Mutating a nanobody against a CENP-V/GFA domain protein

The target is a CENP-V/GFA domain-containing protein from Alphaproteobacteria, possibly one domain of a longer chain.

Target sequence: MGEGDSSRLKGRCLCGAVAFAIGGPRATPVACHCTMCRRQSGHYWVSTNVAEADLSIEGSDRLVWYRSSDIAERGFCGTCGSALFWRRPGSGRVAVAMGSLETPTGLTIGRHIFIAEKGDYYAIEDGAELYAGDD

The site spans strands, loops and a little helix, and mixes aromatic side chains with charged ones. The binder is a nanobody, numbered sequentially along its chain rather than by an antibody scheme.

Starting nanobody: QVQLVESGGGLVQAGGSLRLSCAASGFKSSRIYTHWYRQAPGKEREWVAAITSRSGLTHYADSVKGRFTISRDNAKNTVYLQMNSLKPEDTAVYYCNVEQPGYGHYSDFYWGQGTQVTVSS

Predicted starting complex, target first:
Amino acid sequence: MGEGDSSRLKGRCLCGAVAFAIGGPRATPVACHCTMCRRQSGHYWVSTNVAEADLSIEGSDRLVWYRSSDIAERGFCGTCGSALFWRRPGSGRVAVAMGSLETPTGLTIGRHIFIAEKGDYYAIEDGAELYAGDD
Amino acid sequence: QVQLVESGGGLVQAGGSLRLSCAASGFKSSRIYTHWYRQAPGKEREWVAAITSRSGLTHYADSVKGRFTISRDNAKNTVYLQMNSLKPEDTAVYYCNVEQPGYGHYSDFYWGQGTQVTVSS
């Protein structure tokens, strides 16, 4: 068997112009409360992380990558704006929006990061680990 | 240099128990997440359980919930998977996987060599 490790999970942007699937092992989801994540997505942004080889994308010509810092690019649908991906270029790994995956995902948030930049309009009550910064 | 060593696999009758161990070393941060995956012959590898590094928060696949328990001994840098009420469908090679978070949404993954668990009926 040379395929991926876990059952495949499908996802898409709001309008469907960008569709994707993830196979293989996926990281415990992380919720990032930093200002960049909140501005791009409209709230804290939750992702799992997979090898790029385990991510397949349809409609990649509609996907736009924005370089948001010296180390990070953010992939979003150029039609509807859905924030779908985050990556460090050249790393071979990609973070995928939990909110864009079909349910059930089988995954639960394991940690919250950058809570020092958290918005004031919500509380965190899920029992996951809390980190003021990235740790 | 990162190293993961699984142990504790073997042959057991249905209804029996085994405890798997994953000894981890060489990580630069104590903030790691340990997962168990398993792969049965002819099937895709599936996620089984995870434990977070700091709080010991645990999560389980539905197929093992109530029967398997993941735990951590920080003094030994070892994670355990206690497997009770074993069924023939639990037969698989079990893999320790360590997720080491990086900056932001980045994570690295490291794998052990696997340990065979065989449950006879």

All structures here are computed, as is every verdict on whether binding rises, falls or holds; nothing is measured. Each variant is built on the current lead, initially the starting nanobody, and compared with it. Mutations are always in the binder, and target residues are labelled as such.

1. Q: In CDR3, P101 rests against target R111, and the backbone of G104 hydrogen-bonds to target D134. What do P101E and G104R do? A: The modelled interface deteriorates, and both are dropped. The variant has no reliable placement on the target. Replacing proline and glycine may alter the loop's shape, but neither mutation can be blamed alone.

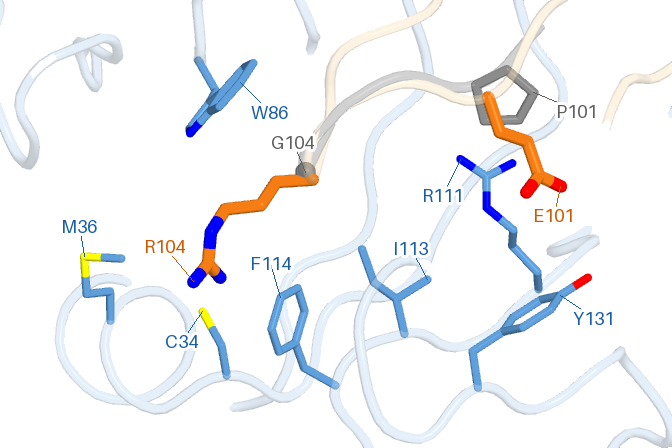
G104R and P101E near target W86, R111 and F114, with old side chains gray, new ones orange and target residues blue. Throughout, dashed lines are the polar contacts of just the one model drawn; only those that persist from model to model count as bonds in the text.

2. Q: R31 forms a salt bridge with target D135, E99 hydrogen-bonds to target T28, G102 grazes target D134, and F109 lies against target P25, R26, A27 and R93. How do R31Y, E99L, G102R and F109L fare? A: The modelled interface deteriorates sharply, so the lead stays. No dependable pose emerges. Removing a charge pair and a hydrogen-bonding side chain together is one plausible cause.

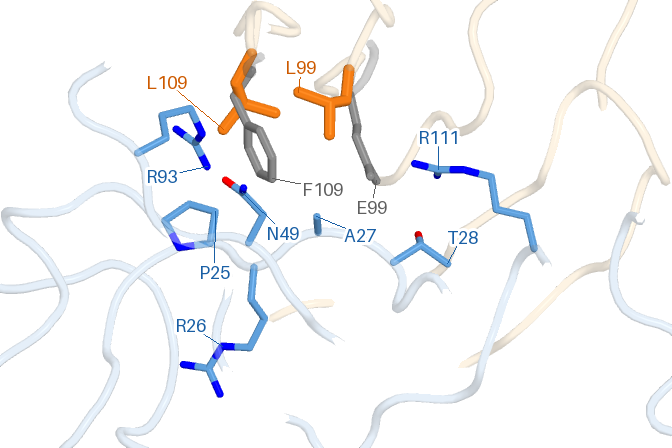
E99L and F109L, overlaid on the lead's pose, near target P25, A27 and T28.

3. Q: S55 in CDR2 hydrogen-bonds to target E129 through both backbone and side chain, while D108 only brushes target R93. What follows from S55K and D108Y? A: Neither is kept, because the modelled interface deteriorates. K55 hardly reaches target E129, and Y108 finds no lasting partner. Binder R54 gains a salt bridge to that glutamate, but this apparently cannot replace serine's close hydrogen bonds.

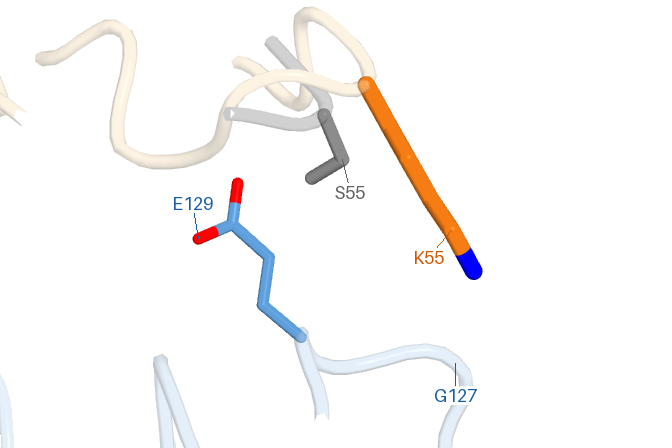
S55K beside target G127 and E129.

4. Q: R54 contacts target E129 and Y131; Y103, target I71, F114 and D134; Y106, target W86, R88, S91 and R93; and F109, the patch around target A27. What about R54K, Y103E, Y106R and F109W? A: The modelled interface deteriorates, leaving the lead unchanged. W109 keeps the old contacts and E103 pairs with target R88, but packing on target F114 and Y131 is lost. R106 also puts positive charge near target R88, probably an added cost.

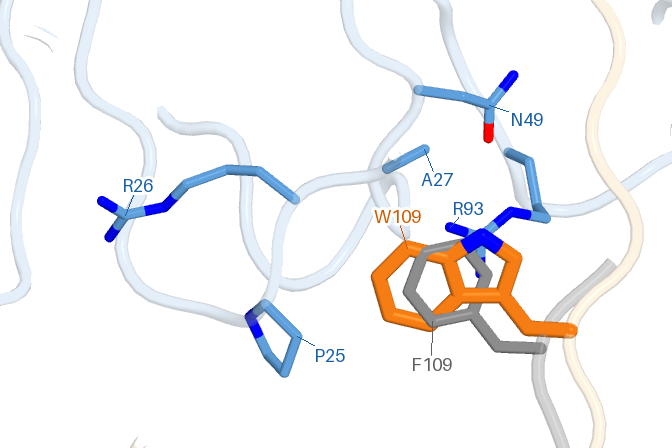
F109W with target P25, R26, A27 and R93.

5. Q: H105 nestles among target C32, C37, W45, W86 and A95, hydrogen-bonding to target S47 and, through its backbone, target N49. P101 meets target R111. What comes of P101V and H105F? A: With this pair the modelled interface deteriorates, and it is set aside. V101 still meets target R111. F105 occupies the pocket but makes neither hydrogen bond, suggesting that the pocket favors a ring with polar atoms.

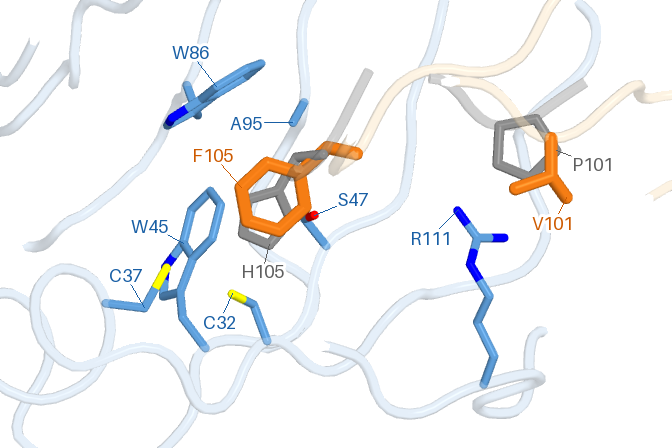
H105F and P101V with target C32, W45, S47, W86 and R111.

6. Q: E99 touches target A27 and hydrogen-bonds to the backbone and side chain of target T28; G102 skims target D134. What is the effect of E99N and G102T? A: The modelled interface deteriorates severely, and the lead stands. The binder cannot be placed with confidence. Shorter, uncharged asparagine may fail to reproduce glutamate's bonds, though the mutation is not tested alone.

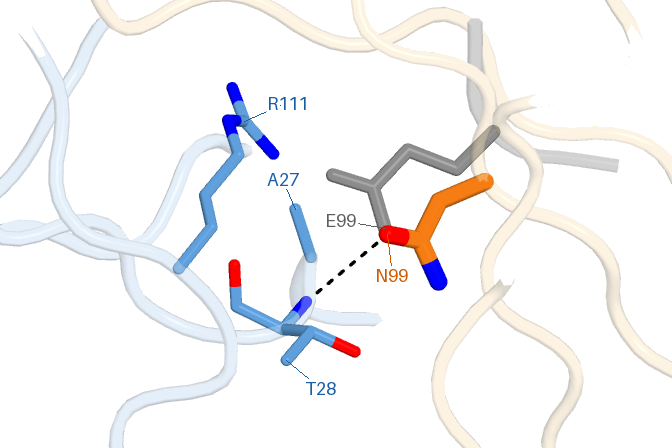
E99N near target A27, T28 and R111.

7. Q: R54 and S55 both hydrogen-bond to target E129, and R54 also leans on target Y131. How does the binder respond to R54G and S55G? A: A large deterioration of the modelled interface rules them out. No trustworthy pose remains. Two glycines remove the side-chain contacts and probably loosen the backbone that holds this glutamate.

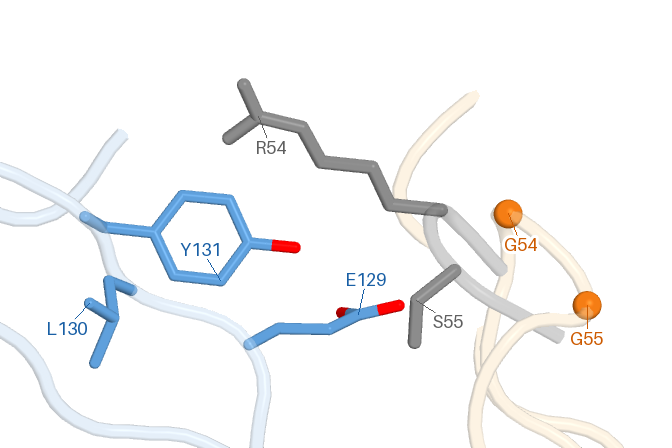
R54G and S55G, overlaid on the lead's pose, by target E129, L130 and Y131.

8. Q: T52 hydrogen-bonds to target E129, and Y106 lies across target W86, R88, S91 and R93. What happens with T52S and Y106D? A: The modelled interface improves, and this variant becomes the current lead. S52 preserves the hydrogen bond. D106 still touches target W86 and forms a salt bridge with target R88. Matching that positive charge is the likelier source of the gain, although the mutations come together.

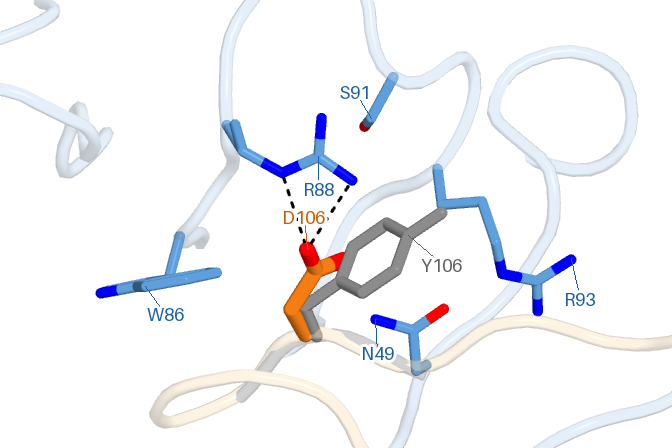
Y106D among target N49, W86, R88 and R93.

9. Q: Y33 in CDR1 now lightly touches target T28, G110, R111 and E129, while Y103 contacts target I71, F114 and D134. Where do Y33S and Y103F take the design? A: The modelled interface deteriorates; both are discarded. F103 retains all three partners, whereas S33 has no persistent contact. The light touches of the larger Y33 may therefore matter.

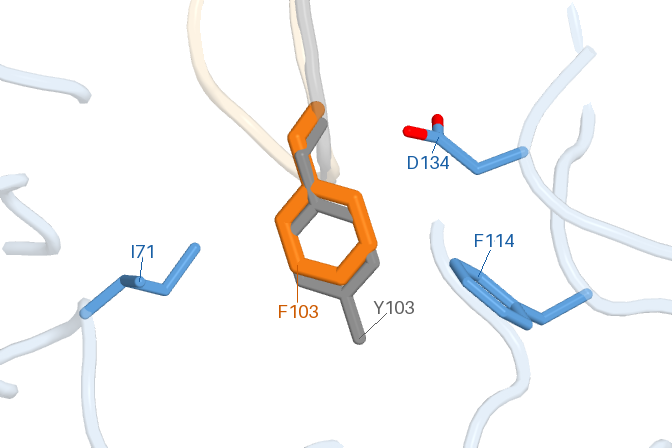
Y103F with target I71, F114 and D134.

10. Q: P101 meets target R111, D106 pairs with target R88, S107 contacts target N49 and R93, and F109 covers the patch around target A27. What do P101E, D106I, S107Q and F109M yield? A: Here the modelled interface deteriorates greatly, and none is adopted. The pose is too uncertain to read. Isoleucine cannot form the salt bridge, and P101E also appeared in variant 1, making both suspects.

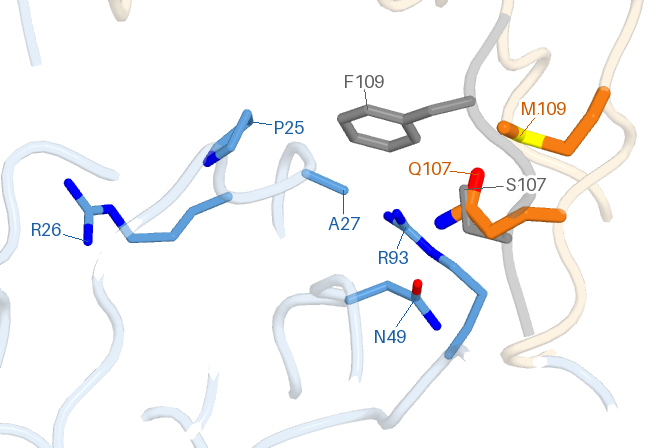
S107Q and F109M near target A27, N49 and R93.

11. Q: Y103 contacts target I71, F114 and D134, and D106 sits by target W86 and R88. How do Y103L and D106R compare? A: The lead holds, since the modelled interface deteriorates. L103 keeps only target I71, and R106 swaps the salt bridge for like charges in close proximity. As in variant 4, lost aromatic packing and repulsion could both contribute.

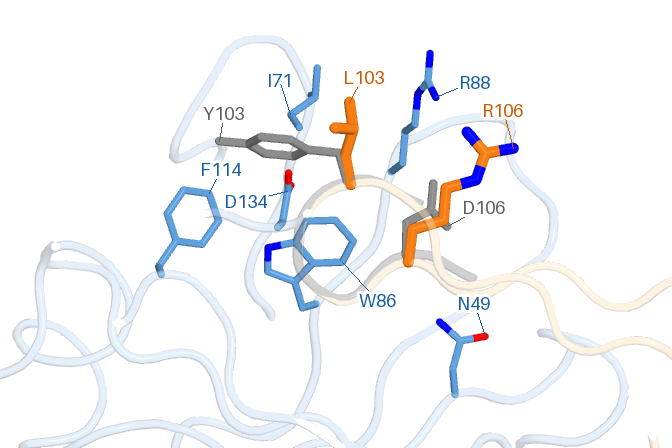
D106R and Y103L with target I71, W86, R88 and F114.

12. Q: D106 pairs with target R88; S107 touches target N49 and bonds through its backbone to target R93. What results from D106Y and S107D? A: The modelled interface deteriorates steeply, and the pair is rejected. No convincing pose is found. The starting design accommodated Y106, so the lost salt bridge seems an incomplete explanation; aspartate may suit position 107 poorly.

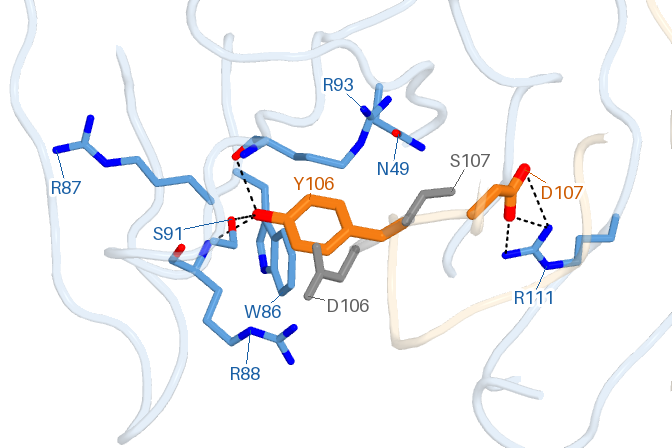
D106Y and S107D near target N49, W86, R88 and R93.

13. Q: S107 contacts target N49 and R93, and F109 contacts target P25, R26, A27 and R93. What do S107I and F109M bring? A: The modelled interface improves, and both enter the current lead. I107 loses the backbone hydrogen bond but lies against target A27, N49 and R93, while M109 keeps target A27 and R93. Added nonpolar packing at 107 may outweigh the lost ring.

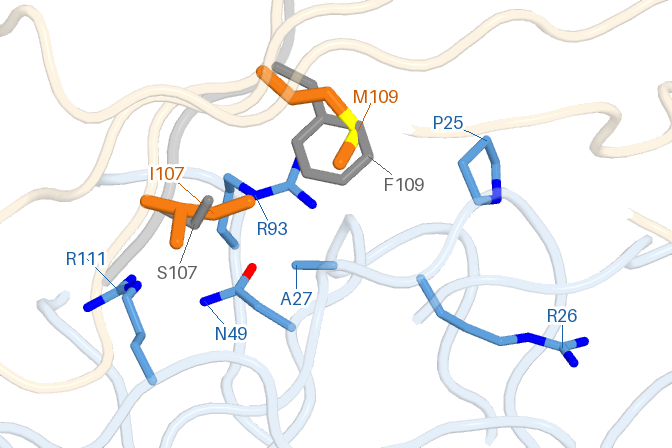
F109M and S107I with target P25, A27, N49 and R93.

14. Q: R54 rests on target E129 and Y131 and hydrogen-bonds to the backbone of target L130; G102 grazes target D134. How do R54E and G102T perform? A: The modelled interface is essentially unchanged, so the lead is retained. E54 keeps only target E129, and T102 brushes target R88 and D134. The contacts do not explain why the charge reversal is tolerated.

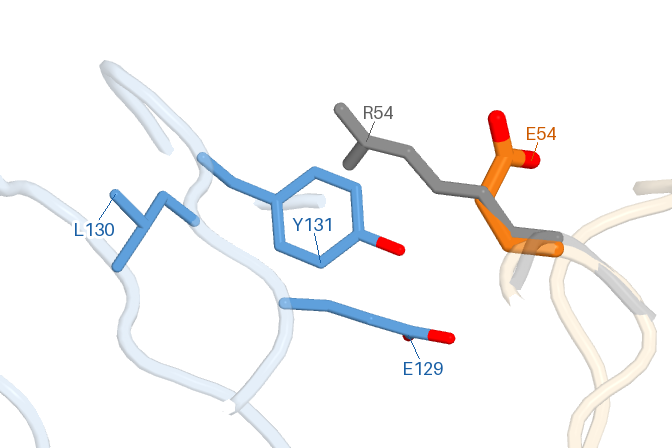
R54E beside target E129, L130 and Y131.

15. Q: L57 and D108 have no stable target contacts, G102 grazes target D134, and G104 skims target I113, F114 and D134. What do L57I, G102T, G104R and D108E do? A: The modelled interface improves, and all four are carried forward. R104 lies against target W86 and F114, with a backbone hydrogen bond to target D134, and T102 hydrogen-bonds to target R88. Y103 shifts from target F114 to target W86 and R88. I57 makes only faint contact and E108 none that lasts, so positions 102 and 104 probably supply the gain.

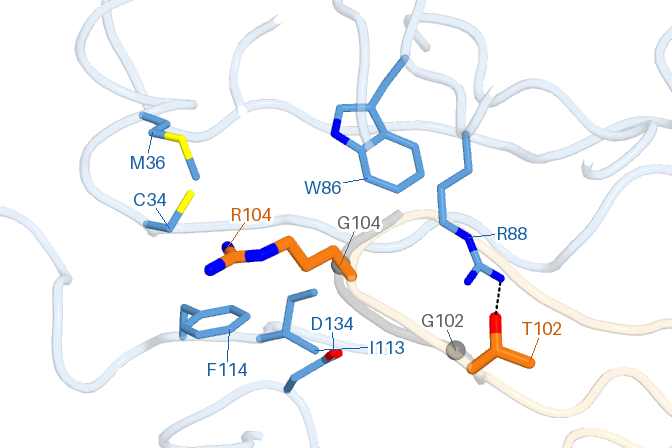
G104R and G102T with target W86, R88, F114 and D134.

Variant 15 is the best design overall, with a confidently modelled interface predicted to be far better than the starting one. It carries T52S, L57I, G102T, G104R, Y106D, S107I, D108E and F109M.

Final nanobody: QVQLVESGGGLVQAGGSLRLSCAASGFKSSRIYTHWYRQAPGKEREWVAAISSRSGITHYADSVKGRFTISRDNAKNTVYLQMNSLKPEDTAVYYCNVEQPTYRHDIEMYWGQGTQVTVSS

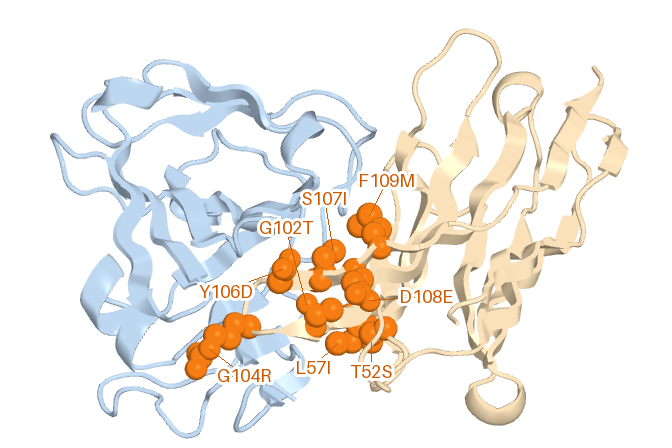
The final complex, with the target pale blue, the binder pale orange and mutated side chains as orange spheres.

What does this target want? Most mutations were tested in groups, so single-position preferences are inferences. In CDR3, the predictions favor histidine at 105 for the pocket around target W45 and S47, aspartate at 106 and threonine at 102 for target R88, and a long arginine at 104 against target W86 and F114. They also favor an aromatic ring at 103, nonpolar side chains at 107 and 109, and keeping E99 by target T28 and P101 by target R111. Elsewhere, they favor small hydroxyl side chains at 52 and 55 for target E129, and retaining Y33. Position 54 appears more tolerant.

The predictions argue against positive charge at 106, aspartate at 107, glutamate at 101, lysine at 55, replacing E99 or H105, and paired glycines in CDR2.